# Recognition of a Maribacter immunity protein by a helical minibinder

The surface covered by the binder was a lysine-rich face of a contact-dependent growth inhibition system immunity protein from Maribacter, formed from helices, strands and the loops between them. The binder, a 94-residue miniprotein, met it mainly with its third helix, flanked by the second and fourth.

Target sequence: MKKSIGTYQLGEIIIIHPKKGTESVAVLAEPIYQLNIKESPSKIGSIIRRCIEAYIDGDERYDKEKWKKVNDPLVKLTGLKNSNEFFKNVLNPQVVLINGVIHFCPRENHGIKKGFKKTDYPNIELDYSNATDEDLGNALLKALELSSIK

Starting binder sequence: MEEILEELFKSFLELSDDEGVYLSDDEIDFLWELIYESLSFFTDDDPENMSIVANLVQDRVDEYAEFSDNKKVAKFLRKLADKLLDYLEKIIEK

Folding the sequences together gives this model.
């Protein structure tokens, strides 16, 4: 059993949102939460938990037009010119709950043509049923710290 | 499109043999679907398309490879993601 969420840092802003499953990858689902990076780890963690619990199972096959629009809400939220401006400027660790363990996976941003690649840093892993909101928030903040823009 | 898909798929399977990476039936199916989806969504006339496809490829590979029991296959699939994106980038730059 697997649930994932979207997490980004753009400057001093942290963005967290639930996802919904497709036949391919999980994609953005609403609502999208925007927090300041100075927010308490407990608040950040409560949003992480809320997004995990809001995960929507699904296996819909998206066509090309639907794929082009999946991230439009992120561009609109940030007021940036387009999705390229968003994705070239963010940290984007992977966050996924699988078999009771939540993984926070640092990633390197290699630009819009190469995407986000896993680092050699180990994942930060927590037992989800026992993790506090503070634990979850600190894990995301650490994964963001270990992430980079190349 | 079907010829490019089959050529890329065959090329990636040959690379797996050359590197001694043995793919299960599920991993072979995943590889086919990765190439198929990438080519189906790719277009060279929209400057935002490449980032969407790149993110899809990396996310798809990460969701499959990161939680795979086989770290050799995981590393290989990430390598294939890079090669696939390199191929698509060359189409744009032609």
């Amino acid at each position: 059993m697997k649930k994932s969420i979207g997490t980004y840092q753009l400057g001093e802003i942290i963005i967290i949102h639930p996802k919904k499953g497709t036949e391919s990858v999980a994609v953005l689902a609403e609502p999208i939460y925007q927090l300041n990076i100075k927010e308490s780890p407990s608040k950040i963690g409560s949003i992480i938990r809320r997004c995990i619990e809001a995960y929507i199972d699904g296996d819909e096959r998206y066509d090309k037009e639907k794929w082009k629009k999946v991230n439009d809400p992120l561009v609109k939220l940030t007021g940036l010119k387009n999705s390229n401006e968003f994705f070239k400027n963010v940290l984007n660790p992977q966050v996924v709950l699988i078999n009771g363990v939540i993984h926070f996976c640092p990633r390197e941003n290699h630009g819009i043509k190469k995407g986000f690649k896993k680092t050699d840093y180990p994942n930060i892993e927590l037992d989800y049923s026992n993790a506090t909101d503070e634990d979850l928030g600190n894990a995301l903040l650490k994964a963001l710290e270990l992430s980079s823009i190349k | 499109m079907e010829e490019i898909l089959e050529e890329l798929f065959k090329s990636f399977l040959e690379l797996s043999d050359d590197e001694g990476v043995y793919l299960s039936d599920d991993e072979i199916d995943f590889l086919w679907e990765l190439i198929y989806e990438s080519l189906s969504f790719f277009t060279d006339d929209d400057p935002e398309n490449m980032s969407i496809v790149a993110n899809l490829v990396q996310d798809r590979v990460d969701e499959y490879a990161e939680f795979s029991d086989n770290k050799k296959v995981a590393k290989f699939l990430r390598k294939l993601a890079d090669k696939l994106l390199d191929y698509l980038e060359k189409i744009i730059e032609k």

All structures and effects on binding described here were computed, and none was measured. Each variant carried mutations in the binder and was compared with the incumbent, the highest-ranking design up to that point.

Variant 1. E48Q/D82F removed acidic groups from helices 3 and 4. Binder E48 had rested against target N82 and hydrogen-bonded to target S83, while D82 had formed a salt bridge with target K117. Predicted binding was reduced. Q48 only grazed target N82 and N84, F82 lay against target H110, K114 and K117, and binder N55 parted from target F116. The new packing apparently did not repay the lost polar bonds, although neither mutation could be blamed individually.

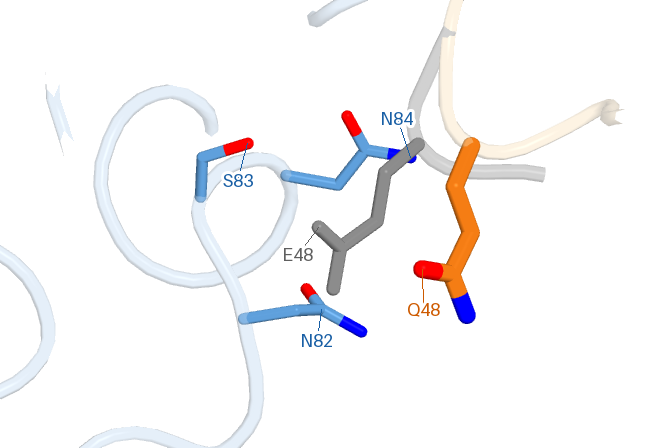
Close-up of E48Q with target N82, S83 and N84, showing the old side chain in gray, the new one in orange and target residues in blue. These views use one predicted model apiece and draw its polar contacts as dashes; the text counts only contacts that most of the models share.

Variant 2. Q58W/D86N altered two partners of target K114. Q58, in helix 3, had hydrogen-bonded to its backbone and touched target G115; D86, in helix 4, had paired with its charge. The variant ranked far lower. The binder could no longer be placed reliably, so no new contacts could be read. Tryptophan may have been too bulky beside the target backbone, but the accompanying charge loss confounded the comparison.

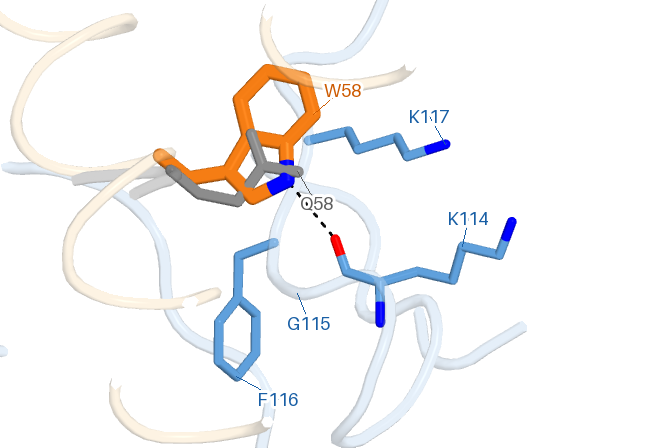
Close-up of Q58W with target K114, G115, F116 and K117.

Variant 3. Q58Y changed only the glutamine that had bonded to the backbone of target K114. By the model, this variant was much less likely to bind. Its position on the target was uncertain. Tyrosine can form hydrogen bonds, but its rigid ring probably could not deliver the hydroxyl to where the amide had been.

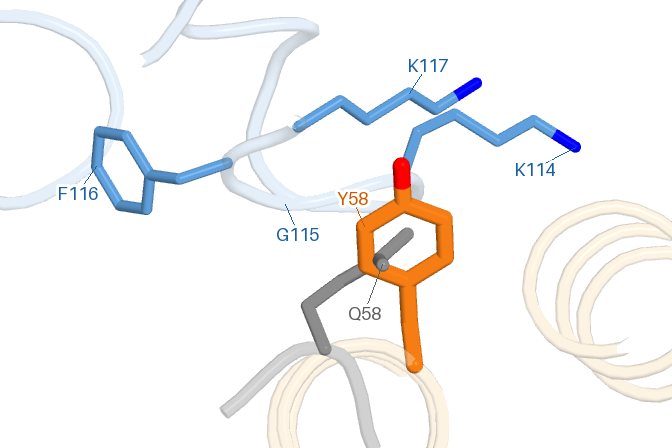
Close-up of Q58Y, laid onto the earlier design's pose, with target K114, G115, F116 and K117.

Variant 4. Q58R/D82V replaced the same glutamine together with the aspartate that had paired with target K117. The combination was predicted to be strongly deleterious, and no dependable binding geometry emerged. Both mutations made the binder more positive opposite a lysine-rich segment, so repulsion was plausible, though their contributions were not separable.

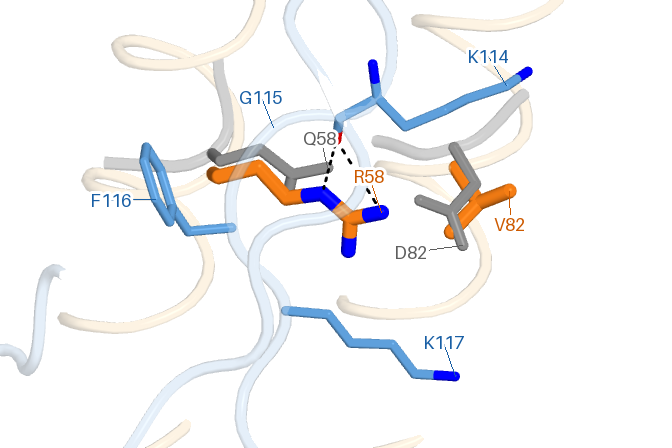
Close-up of Q58R/D82V with target K114, G115, F116 and K117.

Variant 5. D86E lengthened by one methylene the helix 4 side chain that had formed a salt bridge with target K114. Predicted binding was essentially unchanged, and the incumbent stayed. E86 made no persistent contact with the target, and binder E89 also lost its bridge to K114. These ion pairs therefore seemed dispensable, as is common for solvent-exposed ones, at least while the negative charge remained nearby.

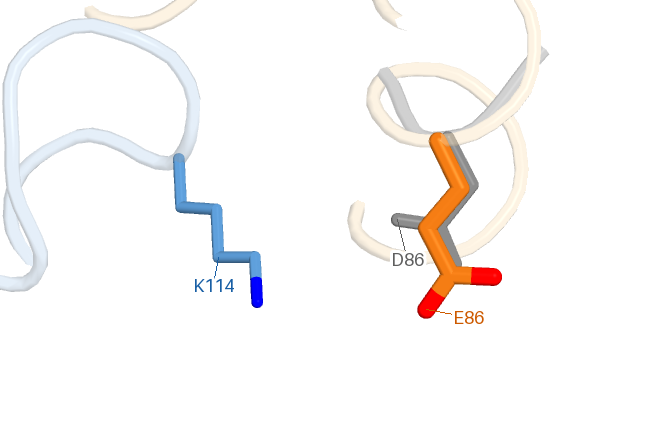
Close-up of D86E with target K114.

Variant 6. N55L exchanged an amide for a hydrocarbon of similar size in the middle of helix 3, where the asparagine had lain against target F116. The variant ranked far lower and had no well-defined placement. An aromatic neighbour might have been expected to suit leucine, so that contact did not explain the result. The asparagine's polarity or flat shape may have mattered.

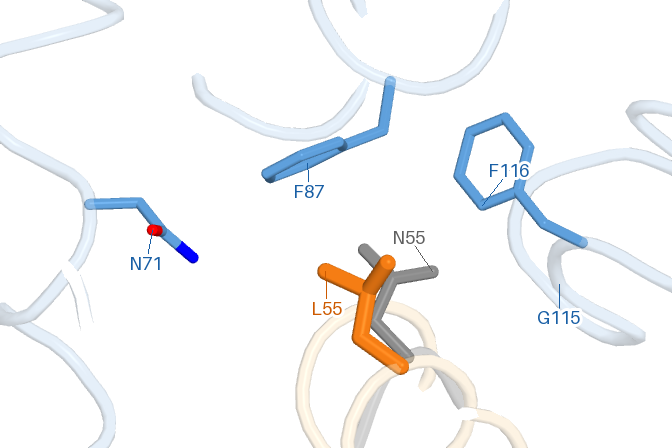
Close-up of N55L with target N71, F87, G115 and F116.

Variant 7. E48D/E66R changed both ends of helix 3. E48 had engaged target N82 and S83, and E66 had hydrogen-bonded to target N123. Predicted binding was reduced. The shorter D48 still touched N82 but lost the bond to S83, while R66 bonded to target Q94 and leaned on target I98. Either the shorter reach or the charge reversal near a basic surface could have been responsible.

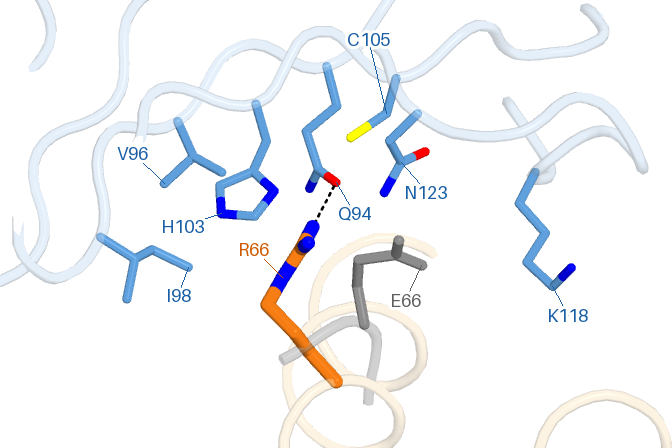
Close-up of E66R with target Q94, V96, I98, H103, C105, K118 and N123.

Variant 8. Y36E/D62M replaced a helix 2 tyrosine that had only brushed target R61 and a helix 3 aspartate that had paired with target R107 and touched target K118. The pair was predicted to be neutral and was not retained. E36 found no lasting partner, M62 lay across target Q94, C105 and R107, and binder I52 gained contact with target W67. Packing by methionine may have offset the lost salt bridge.

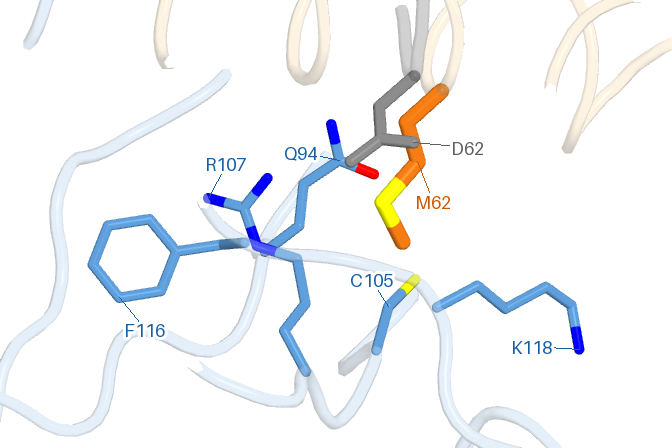
Close-up of D62M with target Q94, C105, R107, F116 and K118.

Variant 9. E63P put proline into helix 3, at a position in light contact with target K2, V25, A26 and Q94. The resulting design was less likely to bind, by the model. P63 just reached K2 and Q94, and the neighbouring binder D62 lost its salt bridge to target R107. Proline lacks the backbone hydrogen that a helix requires, so local distortion was a likely cause.

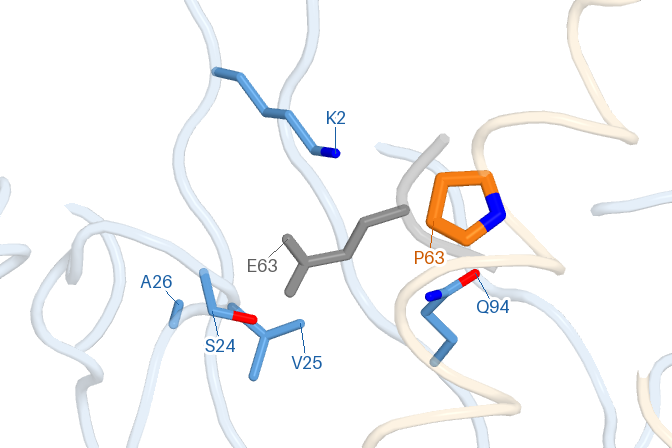
Close-up of E63P with target K2, S24, V25, A26 and Q94.

Variant 10. Q58F placed a nonpolar ring where glutamine had contacted target K114 and G115. Predicted binding was sharply reduced, and the complex was poorly defined. With tryptophan, tyrosine and arginine having fared similarly, the simplest inference was that this site needed a slender, neutral side chain able to bond to the target backbone.

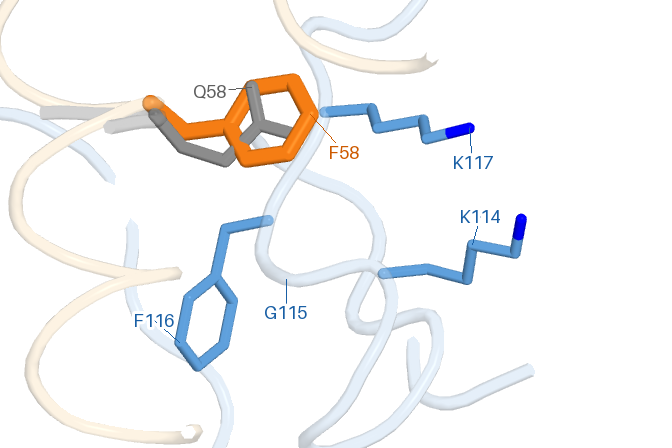
Close-up of Q58F with target K114, G115, F116 and K117.

Variant 11. D82L changed only the helix 4 aspartate that had formed a salt bridge with target K117. The mutation was predicted to be strongly deleterious, leaving no trustworthy pose. A hydrophobic group probably suited this charged edge poorly. Size alone was an unlikely explanation, since the larger phenylalanine in variant 1 had still allowed the binder to dock.

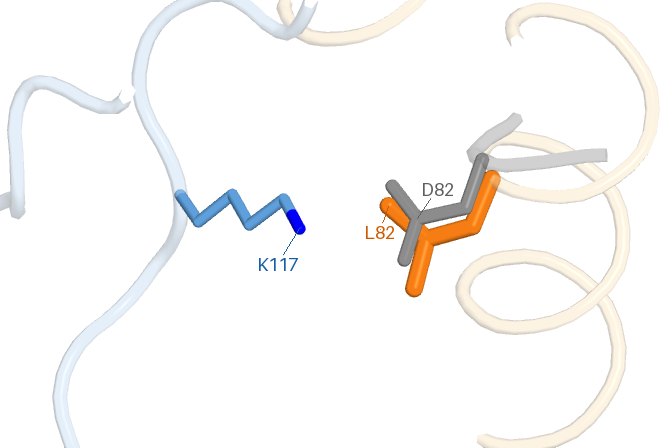
Close-up of D82L with target K117.

Variant 12. S51D/N55P altered successive turns of helix 3. S51 had hydrogen-bonded to target N84 and touched target I112, and N55 had adjoined target F116. This design ranked far lower, and its orientation on the target could not be established. A mid-helix proline or a charge in the serine's close quarters could each have sufficed.

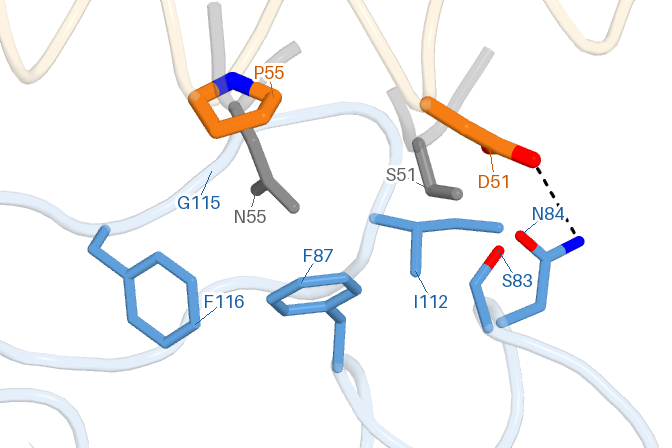
Close-up of S51D/N55P with target S83, N84, F87, I112, G115 and F116.

Variant 13. F41L reduced the size of a hydrophobic residue in helix 2 that had rested against target K64 and W67. Predicted binding was improved, and the variant became the incumbent. L41 kept both partners, while binder I52 now reached target W67 and binder D82 added packing against target K117. The smaller side chain may have let the helices settle more closely around the tryptophan.

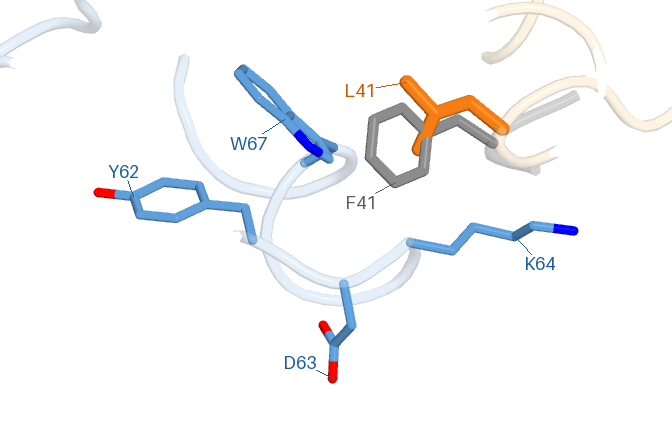
Close-up of F41L with target Y62, D63, K64 and W67.

Variant 14. E37F/I92W added aromatic groups to the F41L design. E37, in helix 2, had hydrogen-bonded to target S24, whereas I92, in helix 4, had made no regular target contact. The variant ranked higher and was carried forward as the incumbent. F37 lay against target S24 and W67, and W92 against target K113. Binder S51 gained a backbone hydrogen bond with target I112, binder D59 paired with target K19, and binder N55 switched from target F116 to F87. Binder L41 lost target K64, and binder I52 lost target W67. Extra nonpolar coverage on both flanks probably helped, but neither mutation was tested alone.

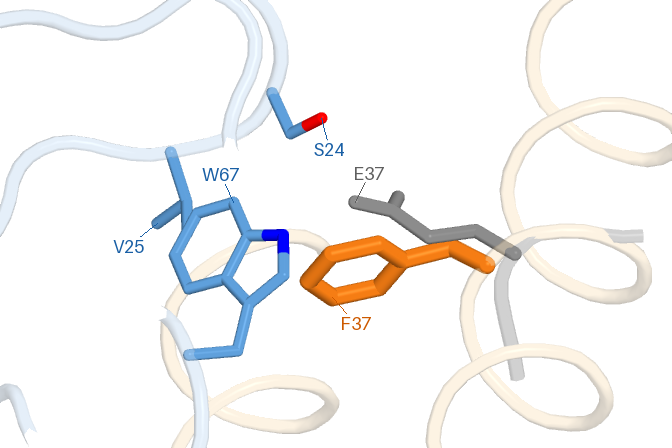
Close-up of E37F with target S24, V25 and W67.

Variant 15. D82S/E89D modified two acidic residues in helix 4. D82 had paired with target K117, and E89 had touched target K113 and paired with target K114. Predicted binding was about the same, so the incumbent stood. S82 scarcely reached K117, and D89 formed its salt bridge with K113 instead. Set beside D82L, this suggested that polarity at position 82 mattered more than the ion pair, although the background and second mutation differed.

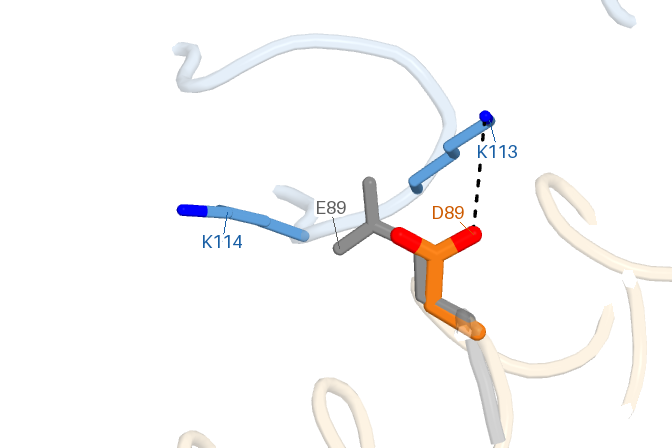
Close-up of E89D with target K113 and K114.

Variant 16. S11I/L31V changed residues in helices 1 and 2, neither of which had been in sustained contact with the target. The pair was predicted to be deleterious. The new side chains also stayed clear of the target, yet binder E48 lost packing with target N82, and binder Q58 with target G115 and F116. Binder N55 regained target F116, and binder E63 met target K2. No direct contact explained the decline; the β-branched replacements may have disturbed the binder's helices.

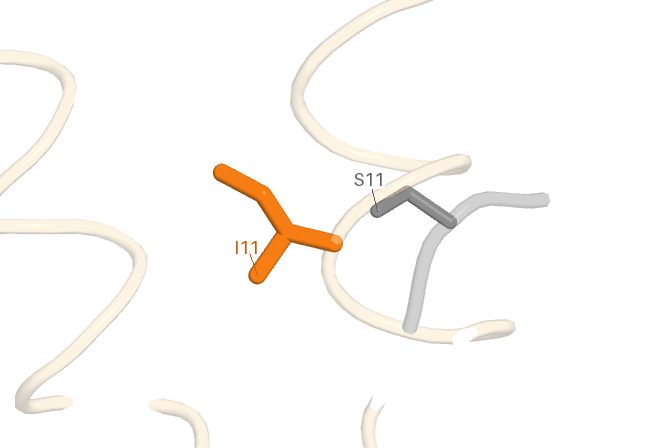
Close-up of S11I, with no target residue near enough to be drawn.

The best design overall was variant 14, carrying E37F/F41L/I92W. It ranked far higher than the starting binder, and its interface was predicted with confidence.

Final binder sequence: MEEILEELFKSFLELSDDEGVYLSDDEIDFLWELIYFSLSLFTDDDPENMSIVANLVQDRVDEYAEFSDNKKVAKFLRKLADKLLDYLEKIWEK

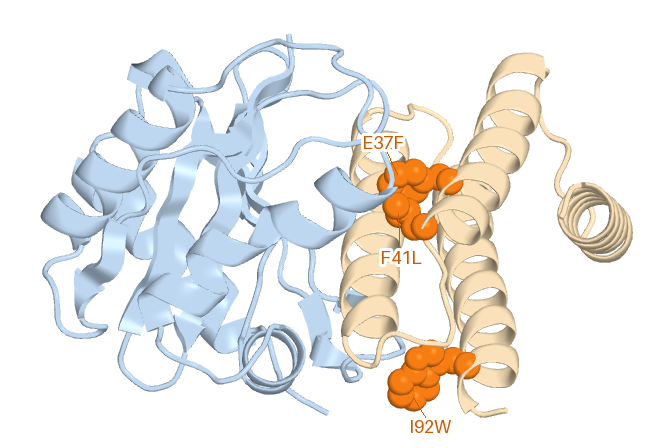
The whole final complex, with the target in pale blue, the binder in pale orange and side chains that differ from the start as orange spheres.

For this target, the predictions favored an unbroken helix 3 with compact polar side chains at its centre: Q58 bonded to the backbone of target K114, N55 beside target F87 and, less directly tested, S51 at target N84 and I112. Glutamates at binder positions 48 and 66 were worth keeping, though they were only changed in combinations. Hydrophobic groups were favored on the flanks: leucine at binder position 41 against target W67 and, as a pair, F37 against the same tryptophan and W92 against target K113.

Acidic binder residues complemented the target's lysines and R107, but individual salt bridges from positions 62, 86 and 89 appeared negotiable, and position 82 seemed to need a small polar side chain. The predictions argued against aromatic residues or arginine at binder position 58, leucine at 55 or 82, proline within helix 3, and the assumption that mutations away from the interface are harmless.